Supplementary note: sequence variants of a nanobody against the mitochondrial inner membrane protease ATP23

The surface covered by the binder is a strand-and-loop face of the fungal mitochondrial inner membrane protease ATP23, where exposed lysines and acidic residues lie beside a greasy strand edge. The binder is a nanobody of 114 residues. All structures and binding outcomes described here came from a structure prediction model; none was measured, and whether any design binds in reality is unknown.

Target, ATP23: MSDTNGQVTTTPASVPSVQEELTPEKKASLCAKCDEHKKWMMEYSPSVRFMFEQIKQAGGYVSPNKIKCEICPDPKLGGFHPELGIQLCANYIPDKWVLNDTLSHELVHWYDNTRFKVDWMNLRHHACSEIRAASLSGECAIMTEFWRNSGMMRIAKGHQVCVKRRAALSVVGHPKCRDMDHANQIVDEVFRSCFNDTRPFEMIYR
Starting design, nanobody: QVQLVESGGGLVQVGGSLRLSCVVSGSVSEILSMGWYRQAPGKRREMVADIHRSGKIDYAGSVKGRFTISRDNAKKTSYLQMNNVKPEDTGVYYCRLLSFNEYWGQGTQVTVSS

Computed backbone of the complex, before any changes:
């Protein structure tokens, strides 16, 4: 079981069947593919490039050397650690689209850590950053319906349910979280304020 | 593939000394800390000593002043020097490497005889 002080991890939407023993050759192939997609995302992904720039404007800097593609022993898509940077779990990320969402998610944590001096041992700080990361990364992207004659985008209830669920799954793994009921309580407590905090995005239709 | 191999365990007399070593093999991108934990029969695994990348060291109260943790980054090795050992120090000692993931060794038995 992974136990990293201050690491924020991203759980897969479903548990992959990566219980199989991977050969060293397969592990190398997975990491190479992850690195290829990572490089592409850093050069061409609008969301990734935007987050890089916003972290820079907040006084930080995302070194490419701090975004690591690795084989992870436990099921997770990736994680962020204030001292180590971003981990991408090559053996659990199934494609480049999930990689983009995962990287964007972890970059929101990086932004929060840079902008707000997050105390990652504080459950409410952890939960708030998870709510923001799940909401802003695209992993909970919801098809929006325009109602007739309004033209206005509405945030689907499904999007908020997805965000709450993902945040609670991350919070329950926190050392100071007792159980899922406690995780849900913390998430609900801070949800409205954190969900409505879309920084650095100013023009979000959600 | 990251593996941790402990060595140096065995039988030691009360008041004696023992040095444990933990060698990291394989590729690990970033190390946050290395540490030693122990487990006596019927008890939970407990922290003994930990050395963070910053150089900060934490010891369990029961071993402070008697045990010393150190590391050799070039050899990717962590050491636990155990001095003035007591019967309650008996147990299986595990090396722990903390990165984005947590890695454990297989453990080495330390038995303190009176």
């Amino acid at each position: 079981m992974s136990d990293t002080n201050g690491q924020v991890t991203t759980t897969p939407a479903s548990v992959p069947s990566v219980q199989e023993e991977l050969t060293p050759e397969k592990k190398a192939s997975l990491c190479a593919k992850c690195d290829e997609h990572k490089k592409w995302m850093m050069e061409y992904s609008p969301s990734v490039r935007f987050m890089f720039e916003q972290i820079k404007q907040a006084g930080g800097y995302v070194s490419p050397n701090k975004i690591k593609c690795e084989i992870c022993p436990d099921p997770k898509l990736g994680g962020f650690h204030p001292e180590l940077g971003i981990q991408l779990c090559a053996n659990y990320i199934p494609d480049k689209w999930v990689l983009n969402d995962t990287l964007s998610h972890e970059l929101v944590h990086w932004y929060d850590n840079t902008r707000f001096k997050v105390d990652w041992m504080n459950l409410r700080h952890h939960a708030c950053s998870e709510i923001r990361a799940a909401s802003l990364s695209g992993e909970c992207a919801i098809m929006t319906e325009f109602w007739r004659n309004s033209g206005m985008m509405r945030i689907a209830k499904g999007h908020q349910v997805c965000v709450k669920r993902r945040a609670a799954l991350s919070v329950v793994g926190h050392p100071k979280c007792r159980d899922m009921d406690h995780a849900n309580q913390i998430v609900d407590e801070v949800f409205r304020s954190c969900f409505n905090d879309t920084r650095p995005f100013e023009m979000i239709y959600r | 593939q990251v593996q941790l191999v402990e060595s140096g365990g065995g039988l030691v007399q009360v008041g004696g000394s023992l040095r444990l070593s933990c060698v990291v093999s394989g590729s690990v991108s970033e190390i946050l800390s290395m540490g030693w934990y122990r487990q006596a029969p019927g008890k939970r695994r407990e922290m003994v000593a930990d050395i963070h990348r910053s150089g900060k060291i934490d010891y369990a109260g029961s071993v402070k002043g008697r045990f010393t943790i150190s590391r050799d980054n070039a050899k990717k090795t962590s050491y636990l020097q155990m001095n003035n050992v007591k019967p309650e120090d008996t147990g299986v000692y595990y090396c722990r490497l903390l990165s984005f993931n947590e890695y454990w060794g297989q453990g080495t038995q330390v038995t303190v005889s009176s």

Residues were numbered sequentially along each chain, not by an antibody scheme. In the starting model, Phe100 of the binder's CDR3 lay at the centre, against target residues Gln7, His81, Leu84, Gly85, Ile86 and Gln87, while its backbone hydrogen-bonded to Gln7 and Lys76. Binder Asn101 lay on target Pro73 and hydrogen-bonded to Lys76, and binder Leu98 touched target Thr4. From CDR1, binder Leu32 sat among target Asn5, His81, Glu83 and Leu84, binder Glu30 formed a salt bridge with target Lys66, and binder Ser29 hydrogen-bonded to target Glu70. This design was the first parent; each variant was compared with the parent of its moment.

The first variant combined L32A in CDR1 with I57L in CDR2. With both installed, the binder was predicted to prove inferior to the parent, which was retained. Leu32 had filled a pocket lined by target Asn5, His81, Glu83 and Leu84, whereas Ile57 had no lasting contact with the target. The model gave no trustworthy placement for the variant, so its new contacts cannot be described. Alanine's much smaller side chain probably left that pocket underfilled, although the pair was not separated.

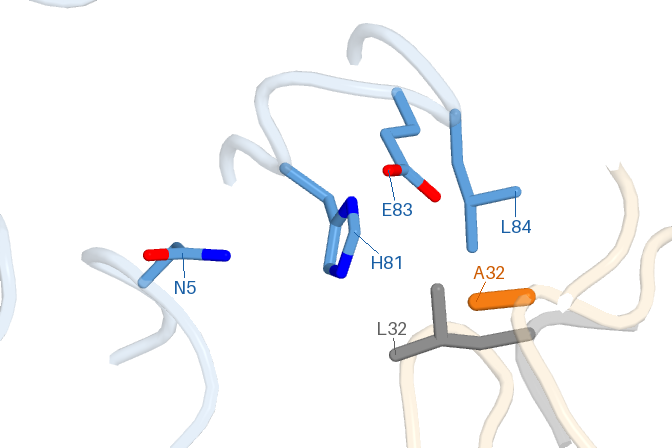
Close-up of L32A, with the old side chain in gray, the new one in orange and target residues Asn5, His81, Glu83 and Leu84 in blue. Only one of the repeated predictions is pictured each time, with dashes for its possible hydrogen bonds; the text goes by what most predictions agree on, which may be fewer bonds.

The next variant carried S29D in CDR1 and L98I in CDR3. S29D with L98I and predicted binding to the target: direction, downward; the parent stayed. Ser29 had rested on target Lys68 and hydrogen-bonded to target Glu70, and Leu98 had touched target Thr4. No reliable pose was obtained. An aspartate facing Glu70 would bring two negative charges together, a likely cost, but the contribution of L98I remained unknown.

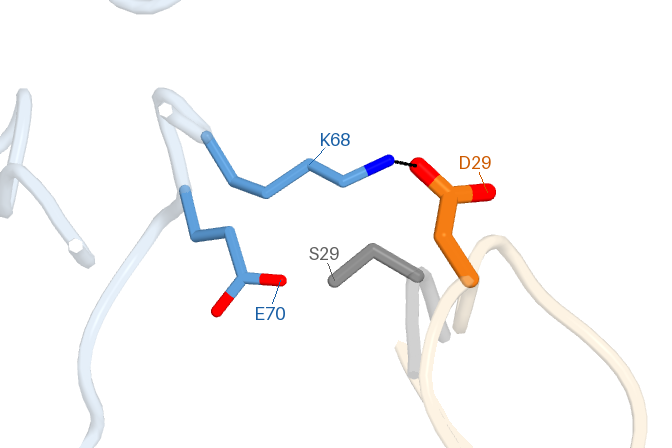
Close-up of S29D with target residues Lys68 and Glu70.

E30K and L32A, both in CDR1, were then combined. Were the binder to take on this pair, the predicted result would be a large loss of binding, and the parent was kept. Glu30 had paired with target Lys66 and lain against target Leu84; Leu32 had occupied its pocket by His81 and Leu84. The variant's pose was again too uncertain to read. Lysine at position 30 would set positive charge against positive charge, which plausibly added to the loss of leucine's bulk, though the two effects could not be divided.

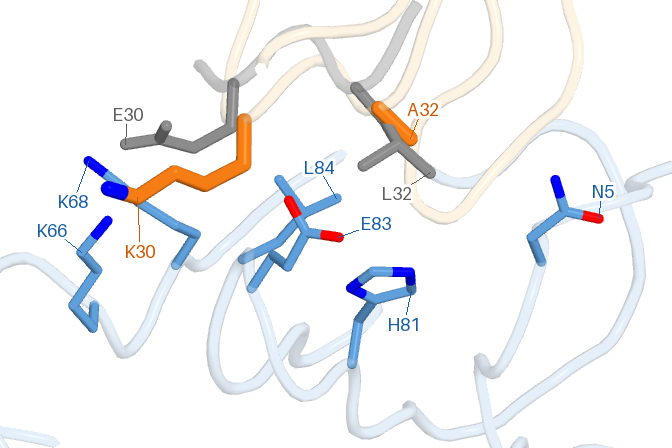
Close-up of E30K and L32A, the variant laid onto the earlier design's pose, with target residues Asn5, Lys66, Lys68, His81, Glu83 and Leu84.

E102Y was a single mutation in CDR3. With it installed, the binder was predicted to prove roughly equivalent to the parent, and it was not carried forward. Glu102 had made only glancing contact with target Met1 and Ser2, while Tyr102 lay on target Pro175. The binder also shifted: Val2 reached target Pro73 and Phe100 reached Gly79 and Phe80, but Leu32 left Leu84, and Phe100 lost both its packing on Gln7 and its backbone hydrogen bond to Lys76. The gains and losses may have offset one another.

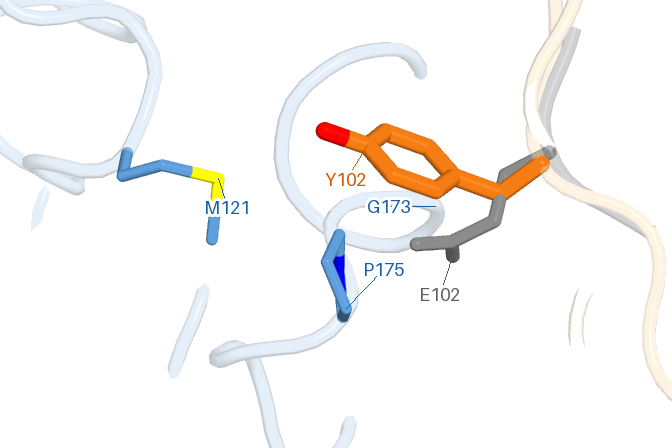
Close-up of E102Y, the old binder laid onto the new pose, with target residues Met121, Gly173 and Pro175.

Two CDR3 mutations, L98F and N101S, were made together. L98F with N101S and predicted binding to the target: direction, upward; both were carried into a new parent. Leu98 had touched only target Thr4, whereas Phe98 spread over Asp3, Thr4, Gln7 and His81. Ser101 kept the contact with Pro73 but lost asparagine's hydrogen bond to Lys76. Nearby, the backbone of Ser29 bonded to Glu70 and Ser33 hydrogen-bonded to Asp3, while Glu30 left Leu84 and Leu32 exchanged His81 for Asp3. The larger aromatic surface of Phe98 is a likely source of the gain, but N101S was not tested apart from it.

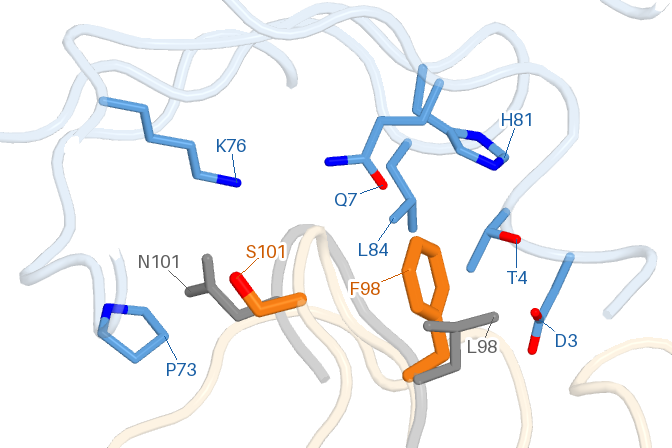
Close-up of L98F and N101S with target residues Asp3, Thr4, Gln7, Pro73, Lys76, His81 and Leu84.

R96I changed a CDR3 arginine in this parent. Were the binder to take on R96I, the predicted result would be a loss of binding, and Arg96 was retained. The arginine had formed a salt bridge with target Asp3; isoleucine, having no charge, could not, and it found no lasting contact of its own. The binder shifted so that Glu30 regained Leu84 and Leu32 regained His81, while Leu32 and Ser33 both lost Asp3. The missing salt bridge is the simplest explanation.

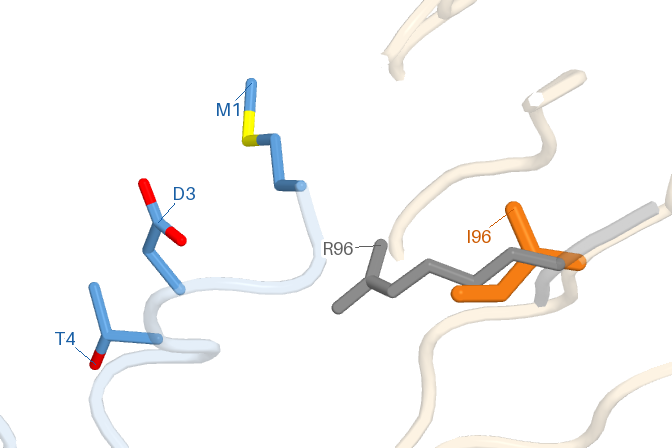
Close-up of R96I with target residues Met1, Asp3 and Thr4.

R53N, in CDR2, was tested alone. With R53N installed, the binder was predicted to prove about equivalent to the parent, which did not change. The side chain of Arg53 had hydrogen-bonded to the backbone of target Glu83 but also sat close to the like charge of target Lys66. Asn53 made no lasting contact, and Glu30 regained target Leu84. Relief from the neighbouring lysine may have balanced the lost hydrogen bond.

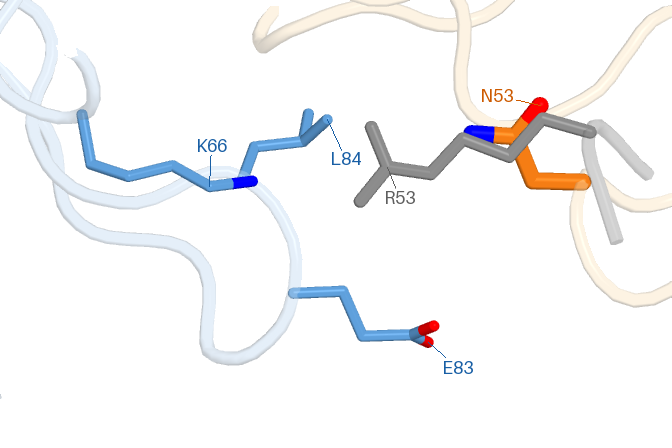
Close-up of R53N with target residues Lys66, Glu83 and Leu84.

E102Y and Y103F were introduced together in CDR3. E102Y with Y103F and predicted binding to the target: direction, upward; both joined L98F and N101S in the next parent. Glu102 had touched nothing steadily, whereas Tyr102 lay on target Pro175. Tyr103 had rested on Pro73, and Phe103 covered both Pro73 and Asp74. In a shifted pose, Val2 also reached Pro73 and Leu32 regained His81, at the expense of Ser29's contacts with Lys68 and Glu70 and Glu30's salt bridge with Lys66. Arg44 now lay near the like charge of target Arg178. Added aromatic contact with the prolines probably helped, but the share owed to each mutation was not resolved.

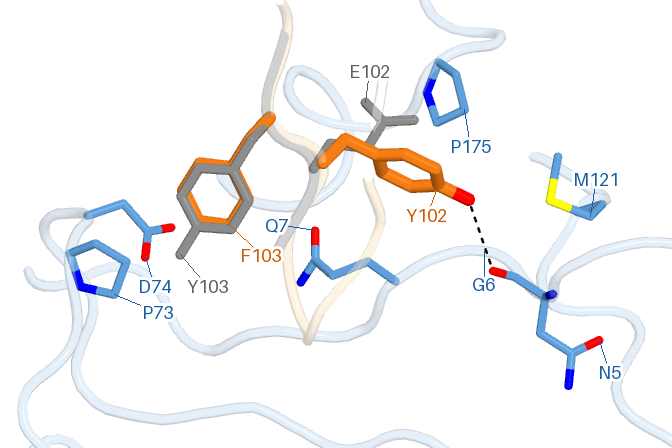
Close-up of E102Y and Y103F, the old binder laid onto the new pose, with target residues Asn5, Gly6, Gln7, Pro73, Asp74, Met121 and Pro175.

S99N altered a small CDR3 residue. Were the binder to take on S99N, the predicted result would be a large loss of binding, so Ser99 was kept. Serine had only grazed target Lys76 and Leu84, and the variant yielded no dependable pose. The old contacts do not explain so large an effect; one possibility is that the position had no room for a bulkier side chain.

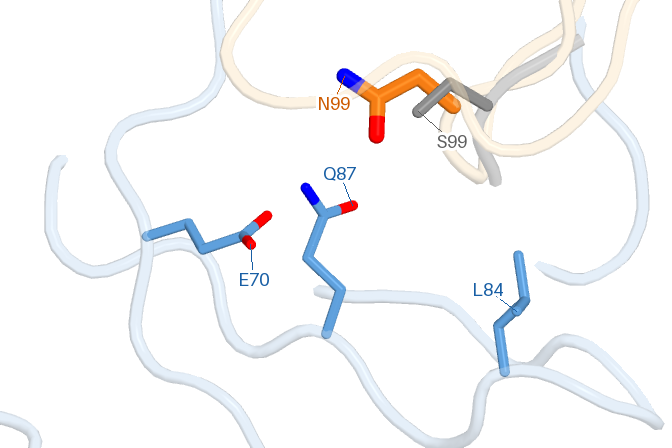
Close-up of S99N with target residues Glu70, Leu84 and Gln87.

F98L and S101N restored the starting residues at two CDR3 positions, within the newer parent. With both installed, the binder was predicted to prove far inferior, and neither was adopted. Phe98 had lain on target His81, and Ser101 had hydrogen-bonded to target Asp74 and Lys76. No credible pose replaced these contacts. Leucine offers His81 no aromatic ring, which may have mattered, but the pair again left the two positions unseparated.

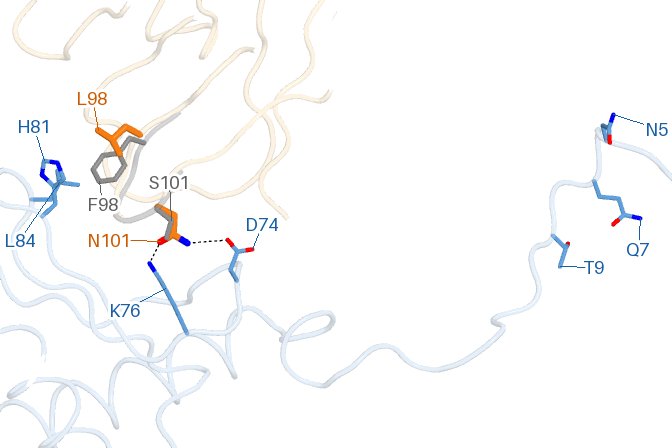
Close-up of F98L and S101N with target residues Asn5, Gln7, Thr9, Asp74, Lys76, His81 and Leu84.

R53W returned to CDR2. R53W and predicted binding to the target: direction, steeply downward; the arginine stayed. Trp53 lost the side-chain hydrogen bond to the backbone of target Glu83 and gained no lasting contact, while Ser29 picked up a hydrogen bond to target Gln87. Asn53 had lost the same bond in an earlier parent at little predicted cost, so that loss alone is a poor explanation. Tryptophan's bulk may have been the difficulty, but the contacts do not show it.

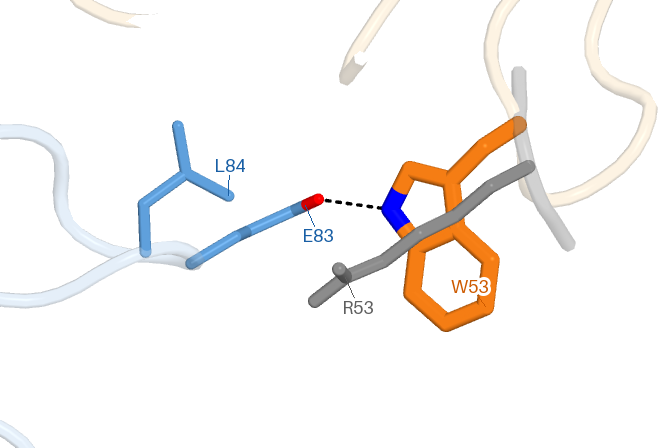
Close-up of R53W with target residues Glu83 and Leu84.

S29I in CDR1 was paired with F100P in CDR3. Were the binder to take on this pair, the predicted result would be a large loss of binding, and the parent was retained. Ser29 had only brushed target Glu70, but Phe100 had covered Gly79, Phe80, Leu84, Gly85, Ile86 and Gln87. The variant's pose could not be trusted. Proline is smaller and not aromatic, so it probably could not replace that broad contact; any part played by S29I was not isolated.

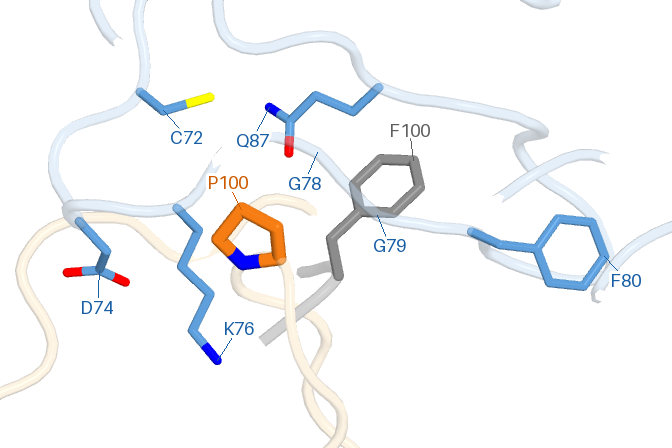
Close-up of F100P with target residues Cys72, Asp74, Lys76, Gly78, Gly79, Phe80 and Gln87.

S27E placed an acidic residue in CDR1. With S27E installed, the binder was predicted to prove roughly equivalent, and Ser27 remained. Serine had barely met target Pro73, whereas Glu27 formed a salt bridge with target Lys27. A salt bridge at an exposed edge may repay little more than the cost of drawing both charges out of water.

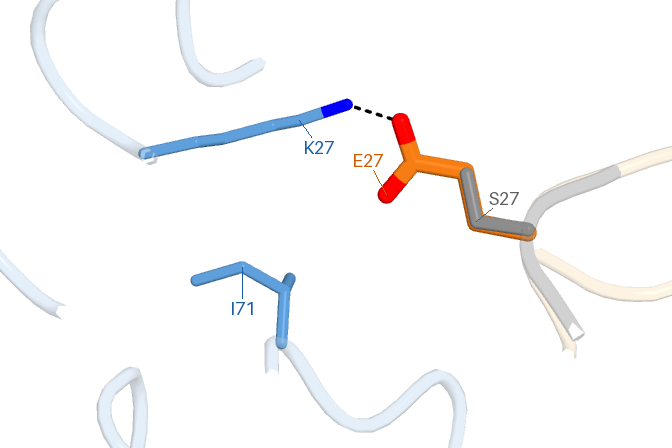
Close-up of S27E with target residues Lys27 and Ile71.

R96I was tried again, now in the parent carrying Tyr102 and Phe103. R96I and predicted binding to the target: direction, upward; the mutation was carried forward. In this pose Arg96 had no lasting target contact, so there was no salt bridge with Asp3 to lose. Ile96 itself only skimmed Pro175, but Tyr37 and Trp104 now lay on that proline and the side chain of Arg45 hydrogen-bonded to its backbone. An uncharged side chain may have suited this greasy cluster better than an unpaired arginine.

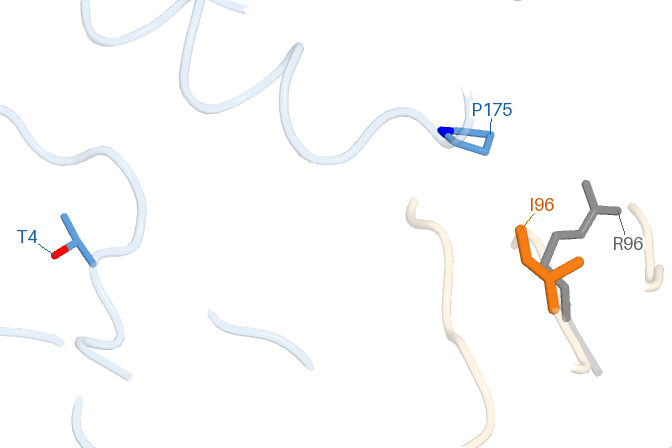
Close-up of R96I with target residues Thr4 and Pro175.

L32I in CDR1 was combined with S101N in CDR3. Were the binder to take on both, the predicted result would be a loss of binding, and neither was kept. Ile32 held the same target neighbours as leucine: His81, Glu83 and Leu84. Asn101 kept the hydrogen bond to Asp74 but lost the one to Lys76. Arg53 gained a salt bridge with Glu83, and Phe100 gained contact with His81. The lost bond to Lys76 may have contributed, but the contacts do not settle why the gains failed to compensate.

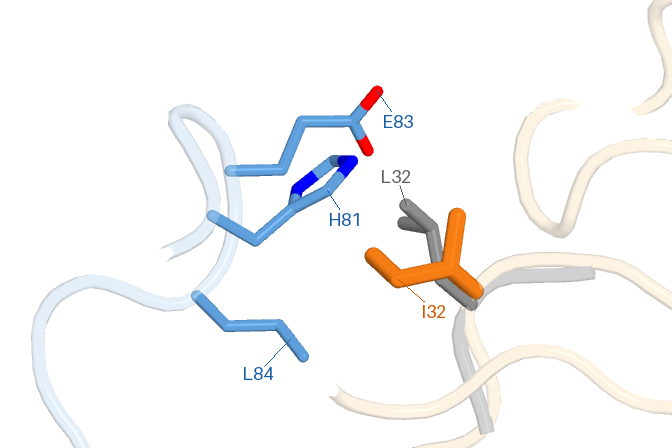
Close-up of L32I with target residues His81, Glu83 and Leu84.

The overall best design was therefore the parent carrying R96I, L98F, N101S, E102Y and Y103F. It was predicted to bind far better than the starting design, with a confidently modelled interface.

Best design, nanobody: QVQLVESGGGLVQVGGSLRLSCVVSGSVSEILSMGWYRQAPGKRREMVADIHRSGKIDYAGSVKGRFTISRDNAKKTSYLQMNNVKPEDTGVYYCILFSFSYFWGQGTQVTVSS

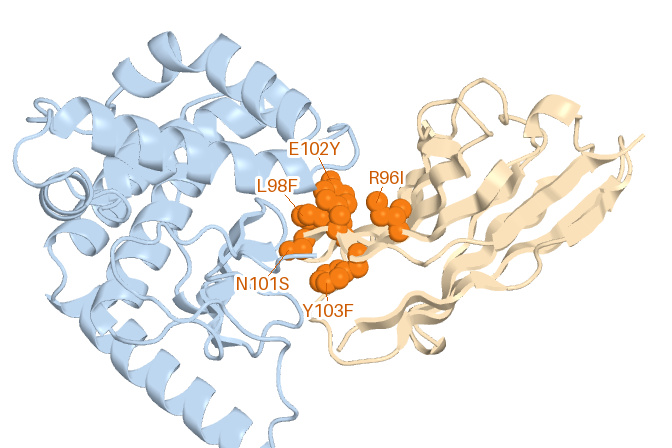
The whole final complex, with the target in pale blue, the binder in pale orange and the side chains that differ from the start as orange spheres.

Taken together, the predictions favored a binder that meets this face of ATP23 with an aromatic CDR3. Phe100 belonged over the strand from Gly79 to Gln87, and the one variant that replaced it, with proline alongside S29I, fared far worse. Phenylalanine at 98, against His81, and a small polar serine at 101, bonded to Asp74 and Lys76, were favored as a pair; their separate worth is unknown. Tyr102 on Pro175 and Phe103 on Pro73 and Asp74 were also favored together, whereas E102Y alone, in the starting design, changed little.

Position 96 depended on its surroundings: arginine was favored while it paired with Asp3, and isoleucine once that partner was gone. In CDR1, leucine at 32 suited the pocket by His81, Glu83 and Leu84, since every variant with alanine or isoleucine there fared worse, though always with a second mutation. An acidic residue at 30 suited the lysines, Lys66 at first and Lys68 in the final model, and lysine there is best avoided. Serine at 29 was safer than aspartate or isoleucine, again judged only from pairs. Ser99 should stay small, as asparagine alone was predicted to be very costly. Position 53 tolerated asparagine but not tryptophan, and glutamate at 27 brought no clear benefit despite its new salt bridge.